A Helical Minibinder for the Bacterial UPF0102 Protein A3F18_02925

The surface that the binder covered on the bacterial UPF0102 protein A3F18_02925 consisted of one face of a helix, a neighboring strand and two loops. Leucines and an alanine gave the helix a nonpolar patch, with arginines nearby. One loop presented an arginine and a phenylalanine, while the other offered polar side chains and backbone groups.

The target sequence: MSLQRGLKAEEVAKNYLIKNGLKWIGSNYRSRFGEIDLIMTEKTSLVFVEVRYRRSLDFGLAYETISAKKKRKLRLTALQYIAHNKLYQNTPLRFDVIGLQGEPMLIEWIKNAF

The starting 77-residue minibinder: NSEREDTRRLLRLFRKERKSVEAGAPVDEARFEREVKKAGGASRRKLIEDYELRKRARKHKIRLLREAERELEEMLA

Predicted complex (target, then binder):
């Protein structure tokens, strides 16, 4: 897996979400707990997005689930973002997953994934 | 150390945010009921869905903050 492939996957996910009406706020927001790939808004909600890319090497492979530890890190990081940004004090928040698989890339968007 | 101080600062911020959400106006149920009575068909359905989404989102945010607070408290223990 190359760094170039990961950066392309994030750009594809960002452009897909924009095409579907979301507004891009930022990328790669880091805390000492972890990193959020994309931060978007959808009208009334702040949307934190995890982007996952997998090559389609075999038929029947299940999508990899996000571990409980990873979910905790993402939540802590997202809440830090909100705490430092008063504009979102009363804004609903959610966590979405964009799955990118294979070539050509198939896109799966899971809203409220956790 | 500075990591512990950062954790304490973040815990205070999370507690403040949670209390702010808890103290903020819940969804104005009386206004919602008036709006639903005036709306018909697809508009009514959309209003109900949006109302329920906002109620769930508020509860979800409070739950996330409580869980994050506990995690930070454990780091300080």
């Amino acid at each position: 897996m190359s760094l170039q492939r990961g950066l392309k996957a994030e750009e594809v996910a960002k452009n897909y979400l924009i095409k579907n009406g979301l507004k891009w706020i930022g990328s790669n927001y880091r805390s000492r707990f972890g990193e959020i790939d994309l931060i978007m808004t959808e009208k009334t909600s702040l949307v934190f997005v995890e982007v996952r890319y997998r090559r389609s090497l075999d038929f029947g492979l299940a999508y990899e689930t996000i571990s409980a530890k990873k979910k905790r890190k993402l939540r802590l990081t997202a809440l830090q973002y909100i705490a430092h940004n008063k504009l979102y004090q009363n804004t609903p928040l959610r966590f979405d997953v964009i799955g990118l698989q294979g070539e050509p890339m198939l896109i799966e968007w899971i809203k409220n994934a956790f | 150390n500075s990591e512990r101080e950062d954790t304490r600062r973040l815990l205070r911020l999370f507690r403040k945010e949670r209390k702010s959400v808890e103290a903020g106006a819940p969804v104005d149920e009386a206004r919602f009921e008036r709006e639903v009575k005036k709306a018909g068909g697809a508009s009514r359905r959309k209003l109900i869905e949006d109302y329920e989404l906002r109620k769930r989102a508020r509860k979800h945010k409070i739950r996330l903050l409580r869980e994050a607070e506990r995690e930070l408290e454990e780091m300080l223990a």

Nothing was measured at the bench; all structures and effects on binding were predicted by computation. The binder met the target with two helices. Each mutant was made from the parent sequence, meaning the best binder design up to that point, and compared with it.

The first mutant, S20→D + L72→W, altered a serine hydrogen-bonded to target Q89 and a leucine resting against target F33 and L76. It was strongly disfavored by the calculation, and no reliable complex emerged. Tryptophan may have been too bulky, but the new charge could also have been responsible.

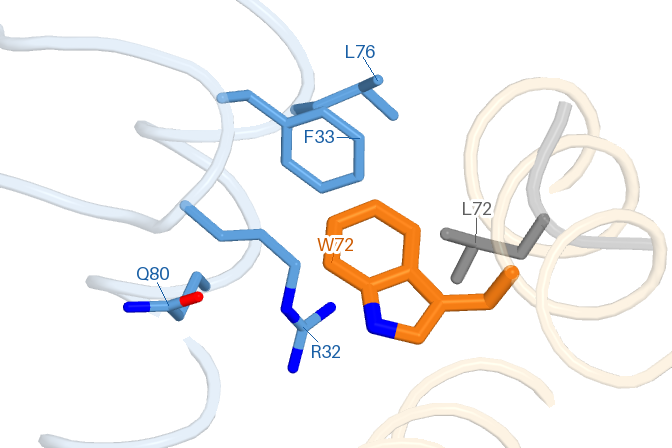
L72→W beside target F33 and L76, with the old side chain gray, the new one orange and target residues blue. Only one of the repeated predictions is pictured each time, with dashes for its possible hydrogen bonds; some don't hold up in repeat predictions, and the text doesn't count them.

K61→E reversed the charge of a second-helix lysine that touched target L93 and hydrogen-bonded to the target backbone at Y88, Q89 and T91. The modelled interaction stayed about as strong, and the parent sequence was kept. Glutamate only grazed target I82, Q89 and N90, so the lysine's bonds were apparently dispensable, or offset by new first-helix contacts with target A83, H84 and Q89.

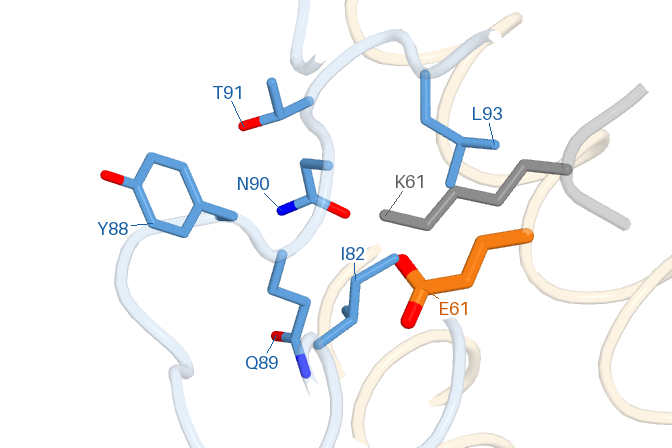
K61→E with target Y88, Q89, T91 and L93.

In T7→E + L64→E, glutamates replaced a threonine hydrogen-bonded to target R32 and a leucine lying against target R75 and L93. This mutant was expected to be a much weaker binder. It could not be placed with confidence, even though both acids were introduced near target arginines. One possible cause was the cost of burying a charge beside target L93.

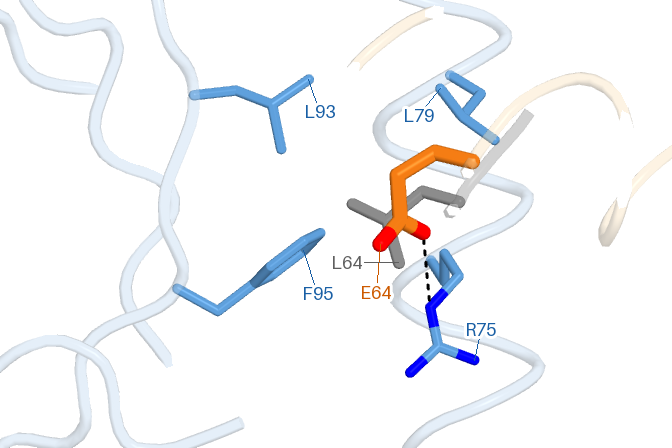
L64→E with target R75, L79, L93 and F95.

F14→Q changed a first-helix phenylalanine that covered L79, Q80 and A83 on the target helix. The modelled interaction became far weaker, with no dependable binding geometry. Since this mutation stood alone, it suggested that the patch needed a large nonpolar partner, a role that glutamine's amide fills poorly.

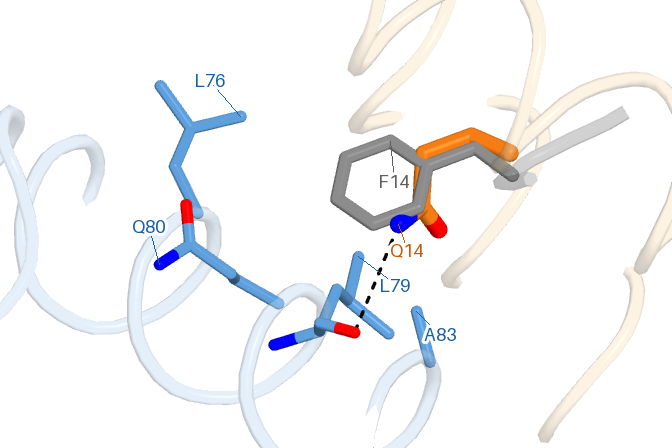
F14→Q with target L76, L79, Q80 and A83.

D6→W + S20→Y put aromatic rings in place of an aspartate salt-bridged to target R32 and the serine bonded to target Q89. The calculation disfavored the pair. Tryptophan lay against target R32 and F33, and tyrosine kept a hydrogen bond to target Q89, while binder F14 lost touch with target A83. These mixed changes did not clearly explain the decline.

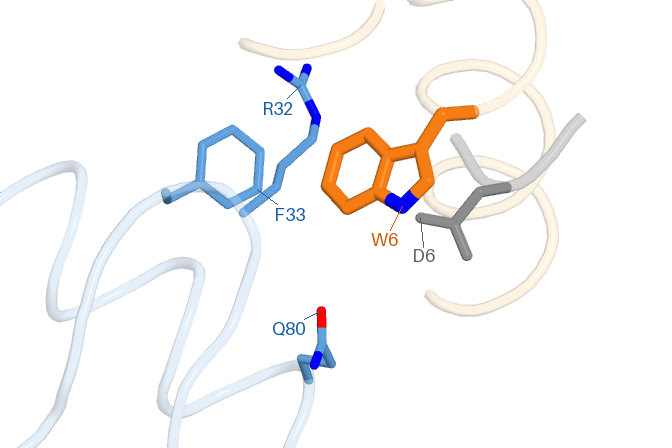
D6→W with target R32, F33 and Q80.

E17→Y + M75→Y replaced a glutamate in contact with target Q89 and a methionine in contact with target F33. Predicted binding was essentially unchanged, and neither mutation was kept. Binder Y17 reached target I82, A83 and Q89 and bonded to the backbone of the last, whereas Y75 found no lasting partner. A gain and a loss may have cancelled.

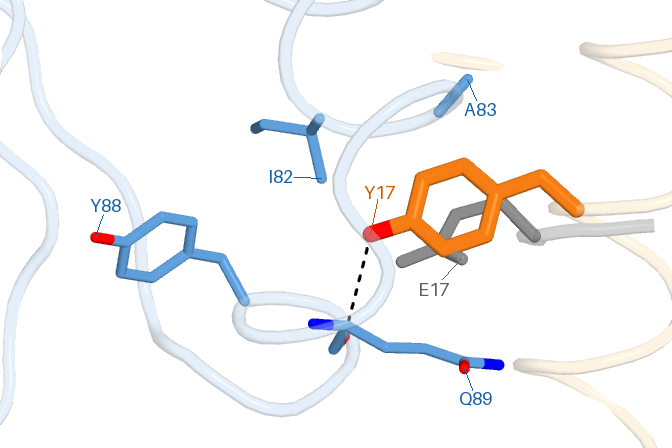
E17→Y with target I82, A83, Y88 and Q89.

L10→Q + F14→L changed neighbors on the first helix, the leucine touching target F33 and Q80 and the phenylalanine spanning target L79, Q80 and A83. The result was expected to be a weaker binder. Of those target residues, glutamine retained only Q80 and the new leucine only L79. Reduced nonpolar coverage was the likely cause, though the cost could not be divided between the mutations.

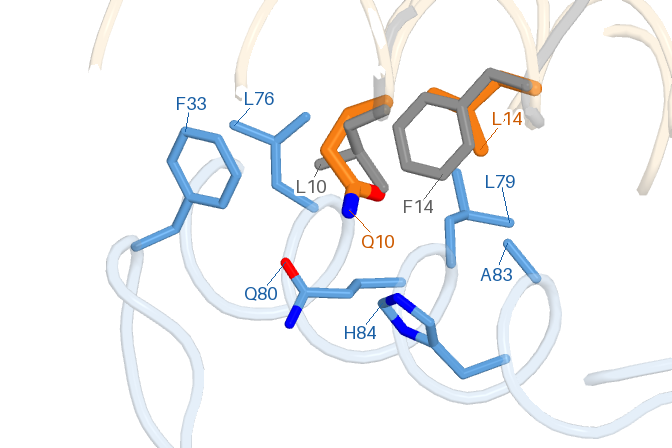
L10→Q + F14→L with target F33, L79, Q80 and A83.

E3→Y + D6→Y exchanged both acids that formed salt bridges with target R32. The calculation showed no real preference, so the parent sequence stood. Both tyrosines met target F33, and binder Y6 also lay along target R32, hydrogen-bonding to its backbone and to target Q80. These contacts appeared able to stand in for the salt bridges.

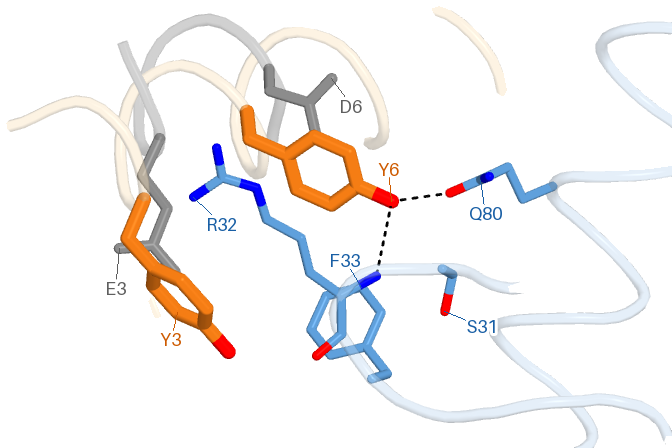
E3→Y + D6→Y with target S31, R32, F33 and Q80.

K61→D + M75→L altered the lysine bonded to the target's loop backbone and the methionine beside target F33. The modelled interaction weakened greatly, and no trustworthy arrangement was found. Because glutamate had been tolerated at position 61, charge alone seemed an unlikely cause. Aspartate's shorter reach and poorer helix propensity might have mattered, as might the branched leucine at 75.

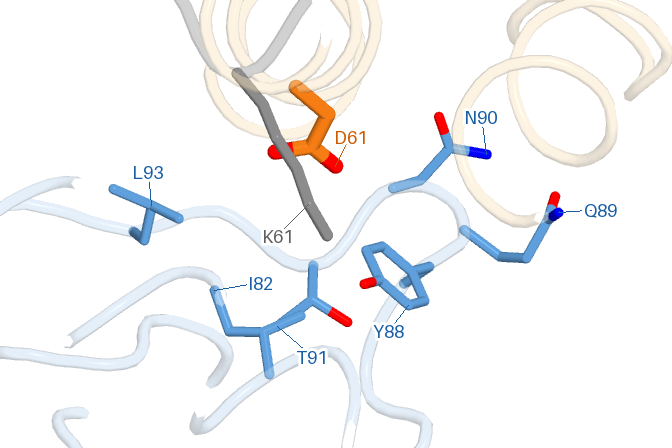
K61→D with target Y88, Q89, T91 and L93.

E3→A + F14→Q removed an acid paired with target R32 along with the ring over target L79, Q80 and A83. This combination was heavily disfavored by the calculation and gave no convincing complex. F14→Q had done the same alone, so little could be learned about the alanine.

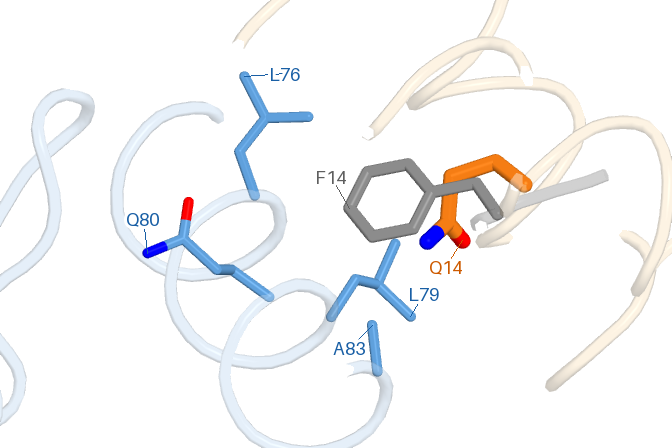
F14→Q with target helix residues L76, L79, Q80 and A83.

L53→I swapped one isomer for another at a second-helix position that had no persistent contact with the target. The mutant was expected to be a stronger binder and became the parent sequence. Isoleucine had no steady target partner either, and binder K61 lost its bond to the backbone of target Q89, so the contacts left the gain unexplained.

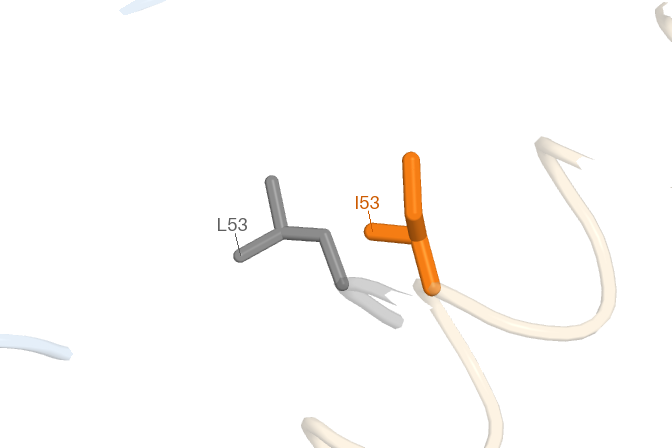
L53→I, with no target residue near enough to be drawn.

On this new background, L64→A shortened the leucine that lay against target R75 and L93. The modelled interaction got weaker. Alanine touched target L79 instead, and binder K61 lost its bond to the backbone of target T91. A methyl group probably could not fill the space between the target's helix and strand.

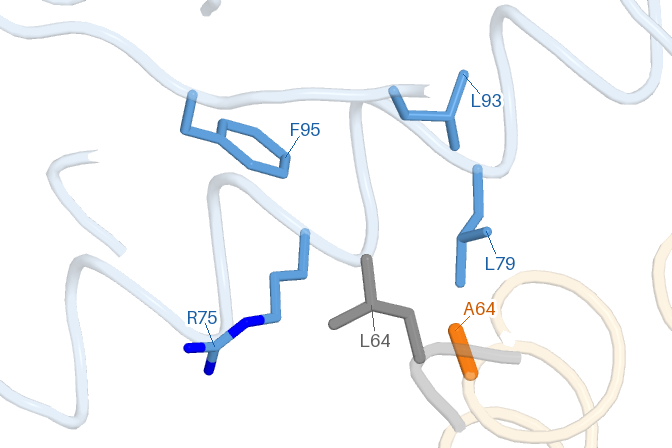
L64→A with target R75, L79, L93 and F95.

S20→T + A68→E changed the serine, now hydrogen-bonded to target N90, and an alanine that only brushed target L76 and L79. A far weaker binder was predicted, with no well-defined position on the target. Forcing a larger, charged group toward two leucines was a plausible cause, although threonine's share was not tested separately.

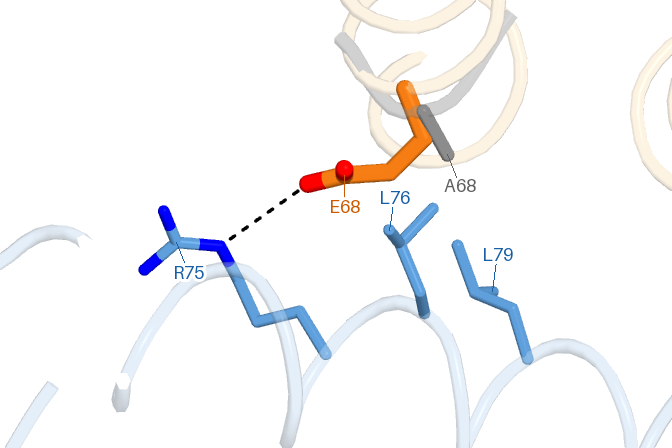
A68→E with target R75, L76 and L79.

F14→M + L64→A replaced both the ring on the target helix and the leucine against target R75 and L93. The calculation disfavored it sharply and yielded no reliable complex. L64→A alone had been less damaging, which suggested that flexible methionine, although nonpolar, could not substitute here for the broad, rigid ring.

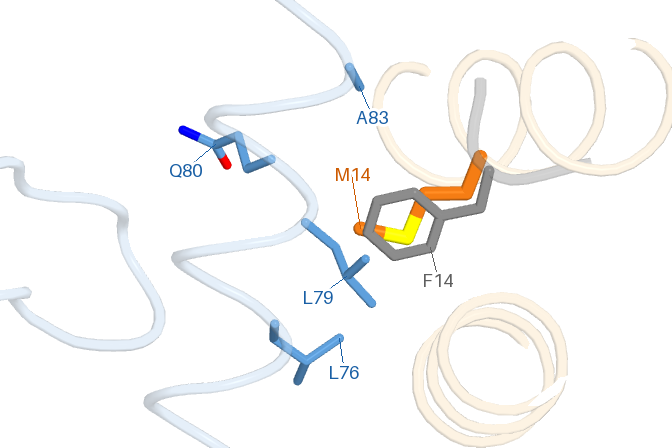
F14→M with target L76, L79, Q80 and A83.

S20→E + K61→R altered the serine bonded to target N90 and the lysine, which now touched target I82 and L93 and bonded to the backbone of target T91. The modelled interaction held steady, and the pair was not adopted. Glutamate hydrogen-bonded to target Q89, and arginine to the target backbone at Q89 and T91. The loop seemed to accept other polar partners.

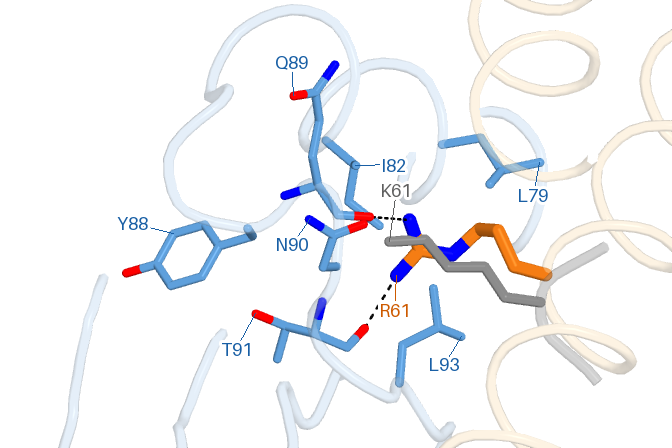
K61→R with target I82, Q89, T91 and L93.

N1→S + E71→N changed the binder's first residue, which had no regular target contact, and a glutamate that lay against target R72 in a salt bridge. The calculation favored this mutant, and both mutations joined L53→I in the parent sequence. Serine remained free, and asparagine still touched target R72 without the charge pair. Binder E67 gained a salt bridge to target R75, and binder E3 settled against target R32. Those contacts may have helped, but neither mutation could be credited alone.

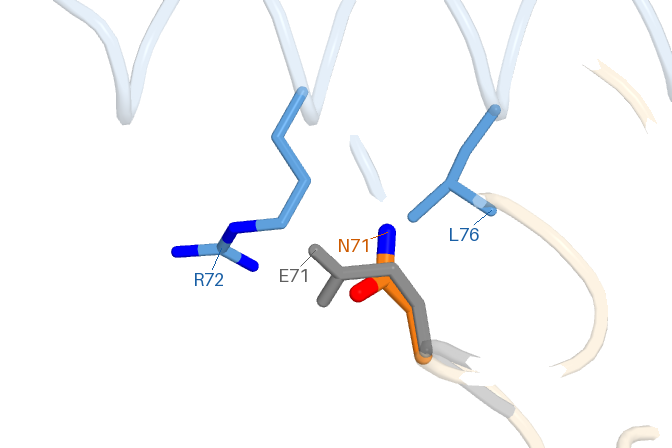
E71→N with target R72 and L76.

R56→A + K61→R replaced an arginine with no stable target partner and the lysine that met target L93 and the backbone of target T91. Binding was expected to be about the same, and the parent sequence was retained. Alanine made no lasting contact, while the new arginine added target I82 and the backbone of target Y88. Losses elsewhere, including the bond from binder S20 to target N90, may have offset this.

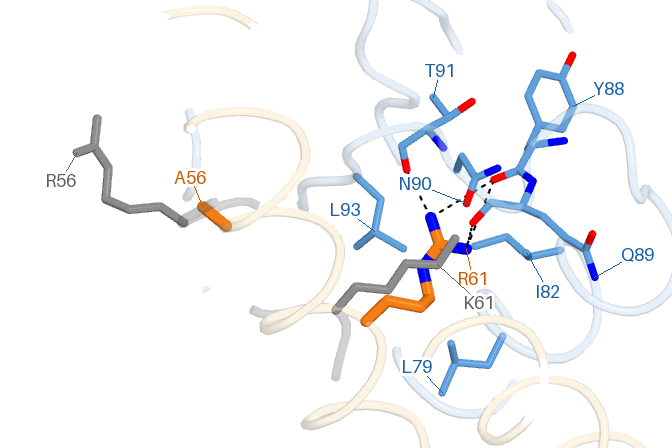
R56→A + K61→R with target I82, Y88, T91 and L93.

The best design overall carried N1→S + L53→I + E71→N. Its complex was modelled with confidence, and it was expected to be a stronger binder than the starting design.

Its sequence: SSEREDTRRLLRLFRKERKSVEAGAPVDEARFEREVKKAGGASRRKLIEDYEIRKRARKHKIRLLREAERNLEEMLA

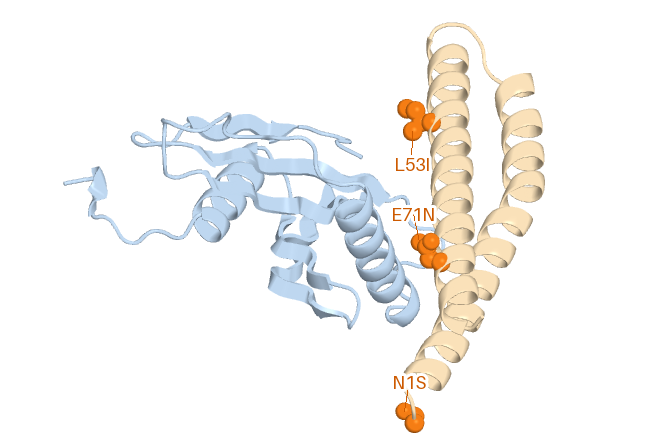
The whole final complex, with the target pale blue, the binder pale orange and the side chains that differ from the start as orange spheres.

For this target, the predictions favored a nonpolar binder face, with phenylalanine at 14 over target L79, Q80 and A83, and leucine at 64 against target R75 and L93. Single mutations supported both choices. The case for leucines at binder positions 10 and 72, near target F33, and for a small residue at 68 rested only on double mutants.

The edges allowed more variety. Binder positions 3 and 6 accepted paired acids or paired tyrosines near target R32, position 20 suited serine, and position 61 took a long polar side chain of either charge. The favored design also had isoleucine at 53, neutral asparagine at 71 and binder E67 paired with target R75. The predictions argued against shrinking positions 14 and 64 or making 14 polar and, less certainly, against acids at 64 or 68, aspartate at 20 or 61, and tryptophan at 72.